Mutating a nanobody against a bacterial ABM domain-containing protein

A lone cysteine, set in a strand rich in aliphatic side chains, was the most distinctive residue of the site on this ABM domain-containing protein. Structures and binding effects alike came from computation, so they are plausible estimates rather than measurements.

The target: MDQICLVVPVQPGKSDDAREFMDELEKSRMADYAASEERIGITKEVWFLAGTPGGDTLVAYIESDDFGEALTRFSGSQNDFDLWFKQRLADSTGVDLNNPPEMTLPELLSSYSSELSVA

The starting nanobody: QVQLVESGGGLVQAGGSLTLSCVASGRLDSTIYMGWFRQAPGKEREFVAAITVSGGRTNYADSVKGRFTISRDDAKNTVYLQMNSLKPEETAVYYCAAVSISFLLIDFDDSYYWGQGTQVTVSS

Folding the sequences together gives this model.
């Protein structure tokens, strides 16, 4: 289980585009989104928009079986929804998930969930 | 770490032109776009122009569209800002920025790297 938090700065003037992208994802594209997540092994994905002195930033918290493999599968995907997602992210942030930036996964030290089993 | 060195600032008459350069060095593999911001005395820093590392897409503040052009030389990791038809209100310190994706939000400014700034003065 990988748990990661991505910080993806939004291009200046693109914050409303980012909000619209995430709204479409959750409301009108949820079935395709869920199918995509299942194909690549992501089990939880949460998006935030945070204001910073440098500008607005998307923050994504992601749980996956193997984030490196999930990113590799998504990067190589030609599924119509995956292409749409990659294009919308590129429009808002400039990130090109067909050629993802090289990143080293952070070391997970501790996590808590109130839904942990009771023994 | 990303280091940014601006050059090309100076004094120019209103209506004139100036080209700013920004050379980036260091670890650029997580950089998603580079751009220019400016800050006039007593004012907040404002966005001028940006160019994405992948695909070379450009974005401009409304106040400079049609007069300023941003471009990038991928081989030299250098971003240029061509400023034409300069106006006195564009007198400011111009800062180069490189903006990166990261895994951690340690400080909200961690995604942004800034140069030292270069002064542009437009005389009437």
């Amino acid at each position: 289980m990988d748990q990661i938090c991505l910080v993806v700065p939004v291009q200046p003037g693109k914050s409303d585009d980012a909000r619209e992208f995430m709204d479409e994802l959750e409301k009108s594209r949820m079935a395709d989104y869920a199918a995509s997540e299942e194909r690549i092994g992501i089990t939880k994905e949460v998006w935030f928009l945070a204001g910073t002195p440098g500008g607005d930033t998307l923050v994504a918290y992601i749980e996956s079986d193997d984030f490196g493999e999930a990113l590799t599968r998504f990067s190589g995907s030609q599924n119509d929804f995956d292409l749409w997602f990659k294009q919308r992210l590129a429009d808002s942030t400039g990130v090109d998930l067909n050629n993802p930036p090289e990143m080293t996964l952070p070391e997970l030290l501790s996590s808590y969930s109130s839904e942990l089993s009771v023994a | 770490q990303v280091q940014l060195v601006e050059s090309g600032g100076g004094l120019v008459q209103a209506g004139g032109s100036l080209t700013l350069s920004c050379v980036a060095s260091g670890r650029l593999d997580s950089t998603i776009y580079m751009g220019w911001f400016r800050q006039a005395p007593g004012k907040e820093r404002e966005f001028v122009a940006a160019i994405t590392v992948s695909g070379g897409r450009t974005n401009y503040a409304d106040s400079v569209k049609g007069r300023f052009t941003i471009s990038r030389d991928d081989a030299k990791n250098t971003v240029y800002l061509q400023m034409n038809s300069l106006k006195p209100e564009e007198t400011a310190v111009y800062y180069c920025a490189a903006v990166s994706i990261s895994f951690l939000l340690i400080d909200f400014d961690d995604s942004y790297y800034w140069g030292q700034g270069t002064q542009v003065t437009v005389s009437s």

Numbering is sequential along each chain rather than following an antibody scheme. Each round mutated the best design so far, called the template, and was compared with it.

Round 1 made p.Ile101Met in CDR3 of the starting nanobody, which had no reliable pose from which to read contacts. The predicted result was enhanced binding, and this became the template. Met101 settled against target Val8, Val95, Pro101 and Met103. Its long, unbranched side chain probably reached into this hydrophobic cluster more easily than isoleucine could.

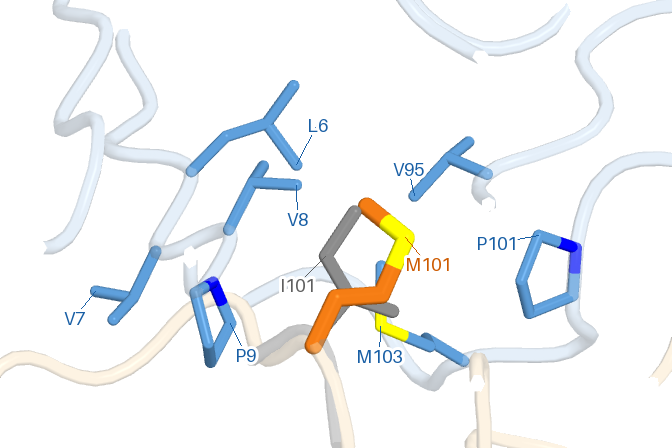
p.Ile101Met near target Val8, Val95, Pro101 and Met103, with the old side chain gray, the new one orange and target residues blue. Only one of the repeated predictions is pictured each time, with dashes for its possible hydrogen bonds; the text follows the consensus of the predictions, so the two can differ.

Round 2 tried p.Ile32Leu in CDR1, where isoleucine rested on target Thr93 and Val95. With leucine present, the modelled hold loosened. The pose became uncertain. Since the two residues are isomers, branching probably mattered more than hydrophobicity.

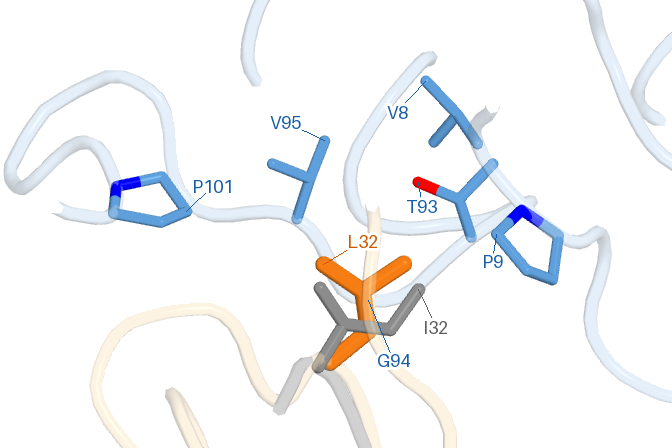
p.Ile32Leu beside target Thr93 and Val95.

Round 3 introduced p.Met101Thr, replacing the methionine that lay against target Val8, Val95, Pro101 and Met103. This binder was predicted to underperform the template. No dependable pose emerged, perhaps because threonine is too short and polar for that cluster.

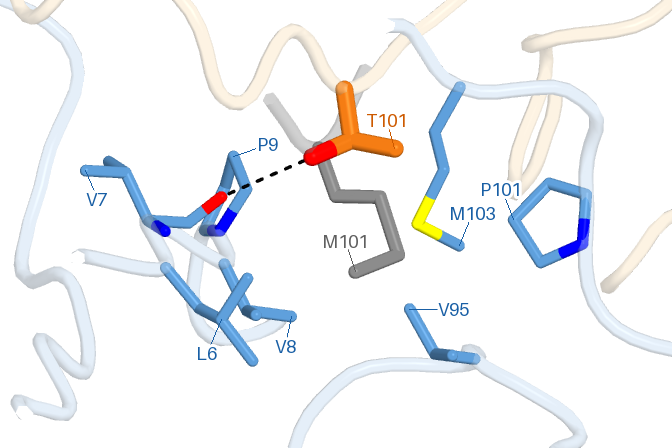
p.Met101Thr among target Val8, Val95, Pro101 and Met103.

Round 4 combined p.Met101Gln/p.Phe103Val in CDR3. Met101 occupied the same cluster, while Phe103 touched target Ile4, Leu6, Phe67 and the stretch from Met103 to Pro106. What followed was a large predicted impairment. The binder could not be placed reliably. Glutamine brought an amide to a greasy patch and valine removed a ring, but this round alone could not separate their effects.

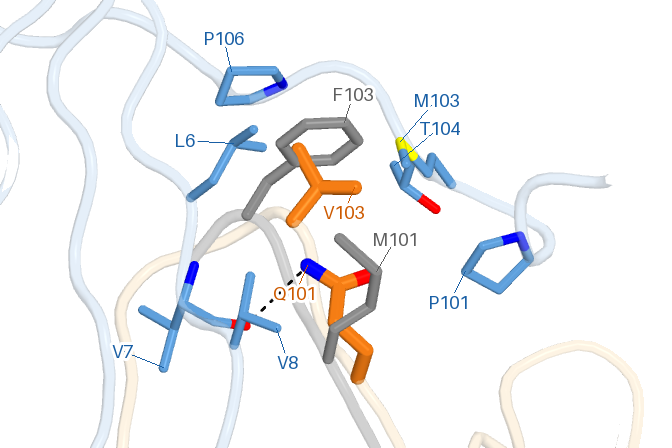
p.Met101Gln/p.Phe103Val near target Leu6, Val8, Pro101 and Met103.

Round 5 made p.Phe103Val alone, removing the ring from the surface around target Leu6, Phe67 and Pro106. The computed hold stayed about the same, and the template was kept. Valine reached only target Ile4 and Met103. Binder Leu104 picked up target Cys5, while binder Phe108 left target Ala50 and Thr57. This tolerance suggested that glutamine had caused the trouble in round 4, at least alongside valine.

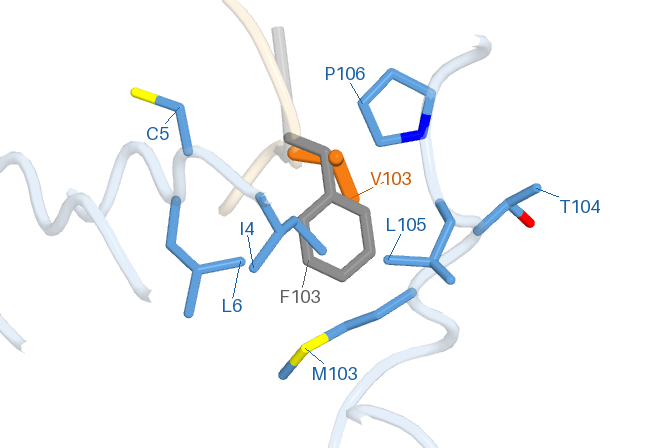
p.Phe103Val near target Ile4, Leu6 and Met103.

Round 6 paired p.Phe103Val/p.Phe108Thr. Besides the ring near target Leu6 and Phe67, this replaced a CDR3 ring spanning target Val7, Ala50, Thr52, Thr57 and Val59. The binder appeared weaker than the template in the prediction. Its placement was unresolved. As valine alone was tolerated, Thr108 was the likely cause, being too small to cover that strand surface.

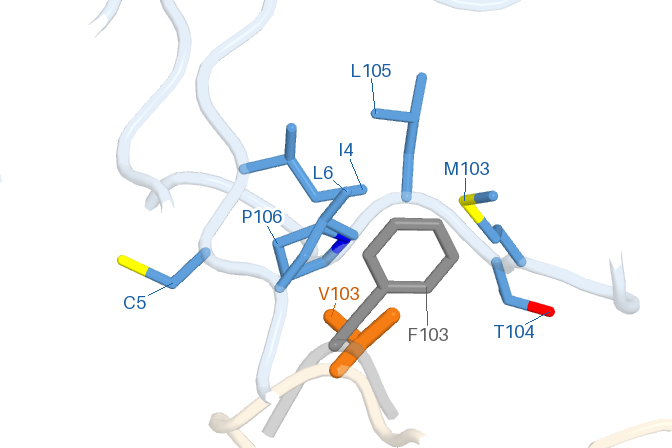
p.Phe103Val, from the double mutation, near target Ile4, Leu6 and Met103.

Round 7 applied p.Ser54Gly in CDR2, where serine touched and hydrogen-bonded to target Asp96. Predicted binding was severely impaired. No trustworthy pose remained. Glycine has no hydroxyl to offer the aspartate and may also have made the loop too flexible.

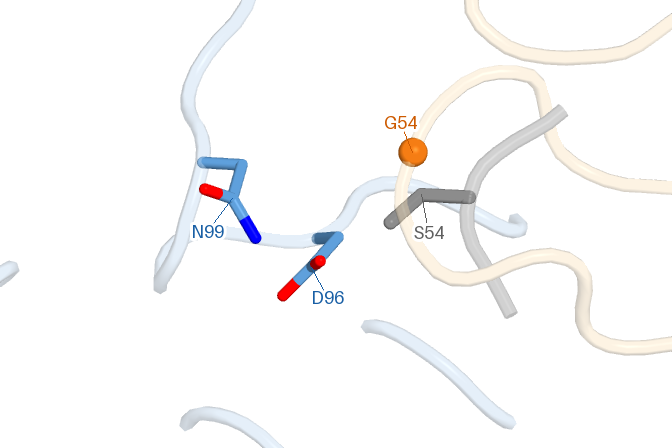
p.Ser54Gly beside target Asp96 and Asn99.

Round 8 tested p.Phe103Leu, again replacing the ring against target Ile4, Leu6, Phe67 and Met103 to Pro106. The modelled grip slackened. Leucine kept the Met103 to Pro106 stretch but lost the rest. Binder Asp29 gained packing and a backbone hydrogen bond with target Glu102, and binder Ser111 left target Pro9. The contacts did not explain why leucine fared worse than the smaller valine.

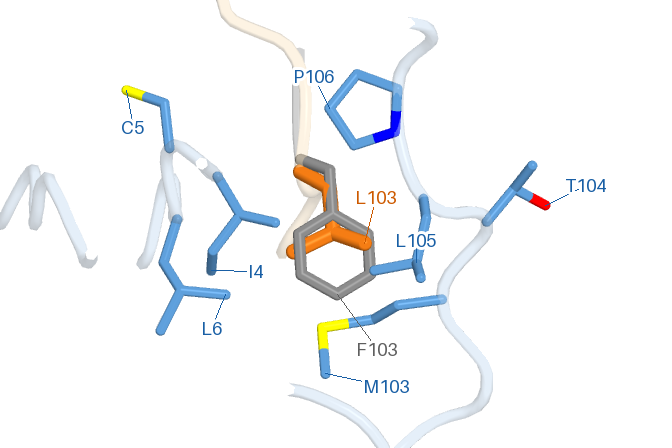
p.Phe103Leu near target Leu6, Met103 and Pro106.

Round 9 made p.Tyr33Phe in CDR1, where tyrosine lay on target Gln11 and Pro12. This binder was predicted to outbind the template and replaced it. Phenylalanine kept those partners and added target Pro9 and Val10, although binder Phe108 lost target Ala50 and Thr57. Shedding the hydroxyl probably let the ring sit closer to this proline-rich segment.

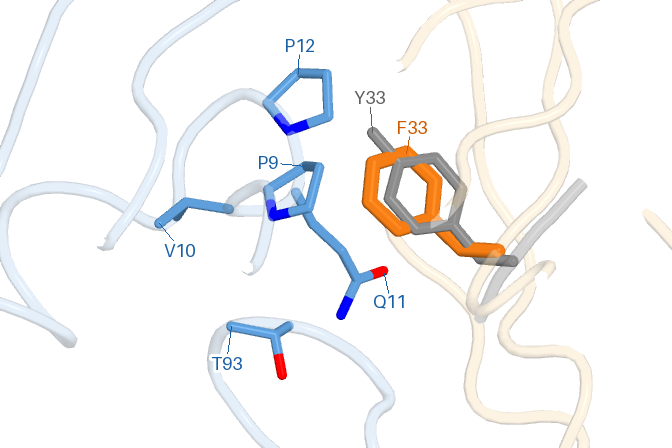
p.Tyr33Phe along target Pro9, Val10, Gln11 and Pro12.

Round 10 introduced p.Ile32Tyr, at an isoleucine now touching target Pro9, Thr93 and Val95. The consequence was a steep fall in predicted binding. The pose was no longer dependable. Together with the leucine result, this suggested a snug space suited to a compact, beta-branched side chain.

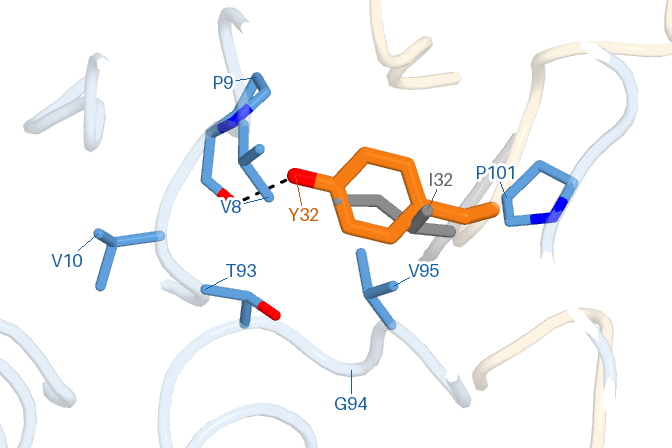
p.Ile32Tyr near target Pro9, Thr93 and Val95.

Round 11 tried p.Asp110Val, at a CDR3 aspartate with no consistent target partner. With valine there, the expected hold weakened. Valine found no steady partner either, while binder Arg57 gained a salt bridge to target Asp91. These contacts left the decline unexplained, though the aspartate may have supported the loop's shape.

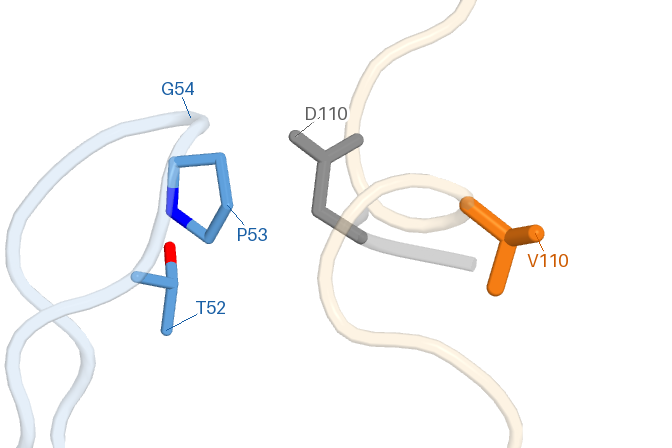
p.Asp110Val with target Thr52, Pro53 and Gly54.

Round 12 combined p.Leu104His/p.Ser111Leu in CDR3. Leu104 only grazed target Cys5, Val7 and Pro106, and Ser111 only brushed target Val7 and Pro9. The pair was modelled as outbinding the template and was carried forward. His104 made a backbone-to-backbone hydrogen bond with target Cys5, bonded to the backbone of target Thr104 and leaned on target Pro106. Leu111 packed against target Val7 and Pro9. Binder Phe103 traded target Thr104 and Leu105 for Leu71 and Pro101, binder Phe108 gained target Val7, and binder Met101 left target Met103. Polar anchoring and extra hydrophobic cover could both have helped, but neither mutation was tested alone.

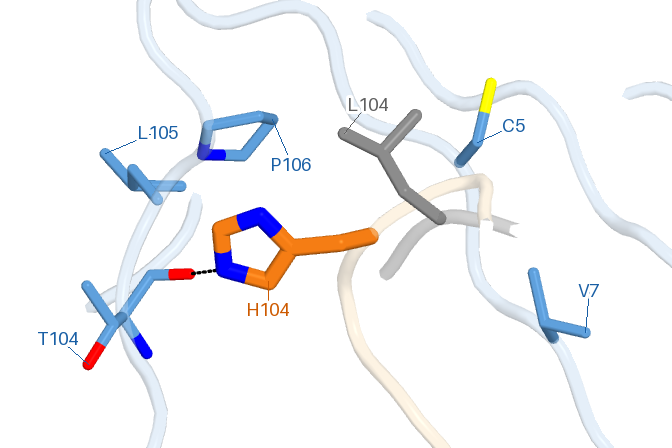
p.Leu104His, from the double mutation, near target Cys5, Thr104 and Pro106.

Round 13 applied p.Met101Ile/p.Phe103Pro. Met101 touched target Leu6, Val8, Val95 and Pro101, and Phe103 touched target Leu6, Phe67, Leu71, Pro101 and Met103. A heavy impairment of binding was predicted. Isoleucine met target Val8, Pro101 and Met103, while proline made no lasting contact. Binder His104 lost target Cys5 and Pro106, and binder Ile32 lost target Thr93, although binder Asp29 and Ser30 bonded to the backbone of target Glu102. Proline may have distorted the loop's pairing with the strand, but isoleucine had already been inferior at 101, so both were suspect.

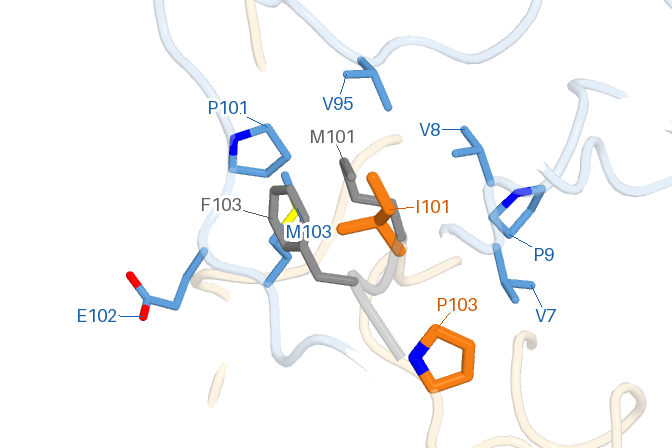
p.Met101Ile/p.Phe103Pro near target Val8, Val95, Pro101 and Met103.

Round 14 made p.Thr52Lys in CDR2, where threonine sat against target Gly94. With lysine present, the computed hold loosened sharply. No credible pose was found. Packing against glycine means approaching the backbone closely, which probably left little room for a long, charged side chain.

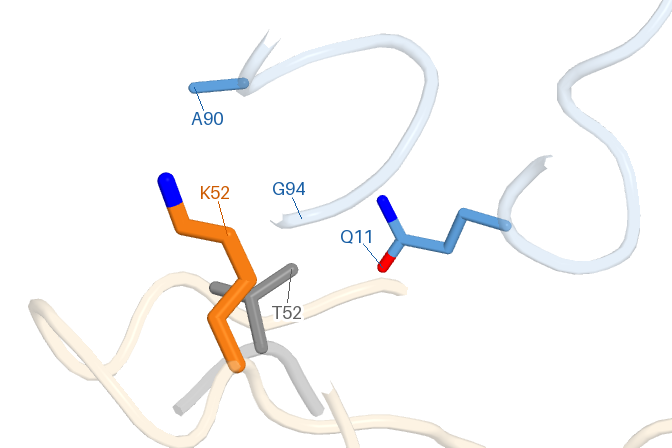
p.Thr52Lys near target Gln11, Ala90 and Gly94.

Round 15 paired p.Leu105Val/p.Phe108Asn in CDR3. Leu105 covered target Cys5, and Phe108 spanned target Val7, Ala50, Thr52, Thr57 and Val59. The binder was predicted to fall far short of the template. Valine merely skimmed target Val7, and asparagine kept only target Thr52. Binder His104 lost its backbone bond to target Cys5, and binder Phe103 exchanged target Leu71 and Pro101 for Ile4. Reduced hydrophobic cover was a plausible cause, though the blame could not be divided.

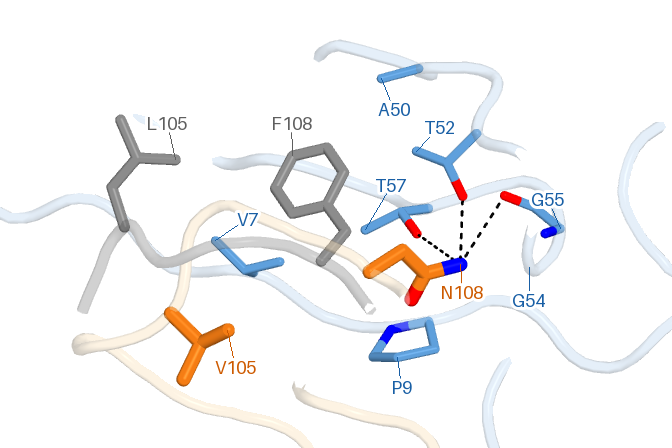
p.Leu105Val/p.Phe108Asn near target Val7, Ala50, Thr52 and Thr57.

Round 16 introduced p.Ala50Gln in CDR2, where alanine scarcely reached target Gln11. What followed in the prediction was a large impairment. Glutamine packed against Gln11 and hydrogen-bonded to it, but binder Ile32 lost target Thr93. Binder Phe103 swapped target Leu71 and Pro101 for Ile4 and Leu105, and binder Met101 regained target Met103. The extra bulk may have shifted the binder, costing more than the new bond returned.

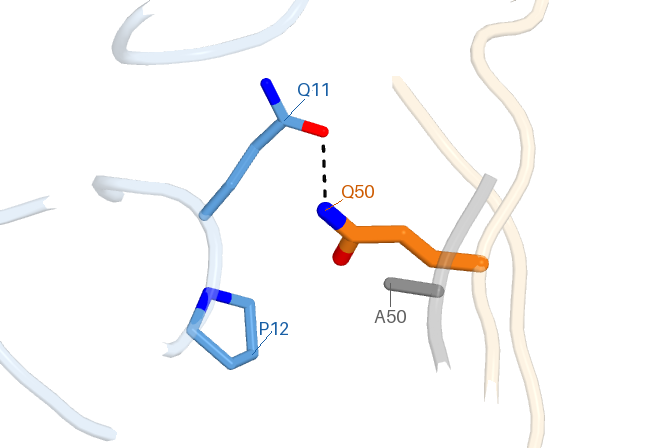
p.Ala50Gln beside target Gln11 and Pro12.

The best design was the round 12 template, carrying p.Tyr33Phe/p.Ile101Met/p.Leu104His/p.Ser111Leu. It had a confidently modelled interface and far better predicted binding than the start.

Its sequence: QVQLVESGGGLVQAGGSLTLSCVASGRLDSTIFMGWFRQAPGKEREFVAAITVSGGRTNYADSVKGRFTISRDDAKNTVYLQMNSLKPEETAVYYCAAVSMSFHLIDFDDLYYWGQGTQVTVSS

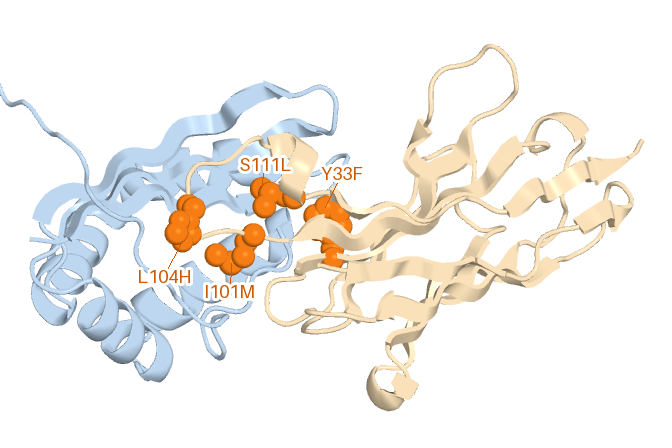
The final complex, with the target pale blue, the binder pale orange and side chains that differ from the start as orange spheres.

Overall, the predictions favored a CDR3 lying along the target strand, with binder Ser102 and His104 pairing through their backbones with target Val7 and Cys5. Around that pairing, the binder did best with flexible, nonpolar methionine at 101, a broad ring at 108, and leucines at 105 and 111, although the last three positions were only varied in combinations. Phenylalanine remained at 103, where valine was tolerated and leucine fell short.

Elsewhere on the binder, the predictions favored isoleucine at 32, phenylalanine at 33, small residues at 50 and 52, serine at 54 for target Asp96, and aspartate at 110. Framework Phe37 and Phe47 against target Pro12, and binder Arg57 opposite target Asp91, also contributed contacts but went untested. The changes they disfavored were polar side chains on the hydrophobic patches, added bulk at 32, 50 or 52, glycine at 54, and probably proline within the paired stretch of CDR3.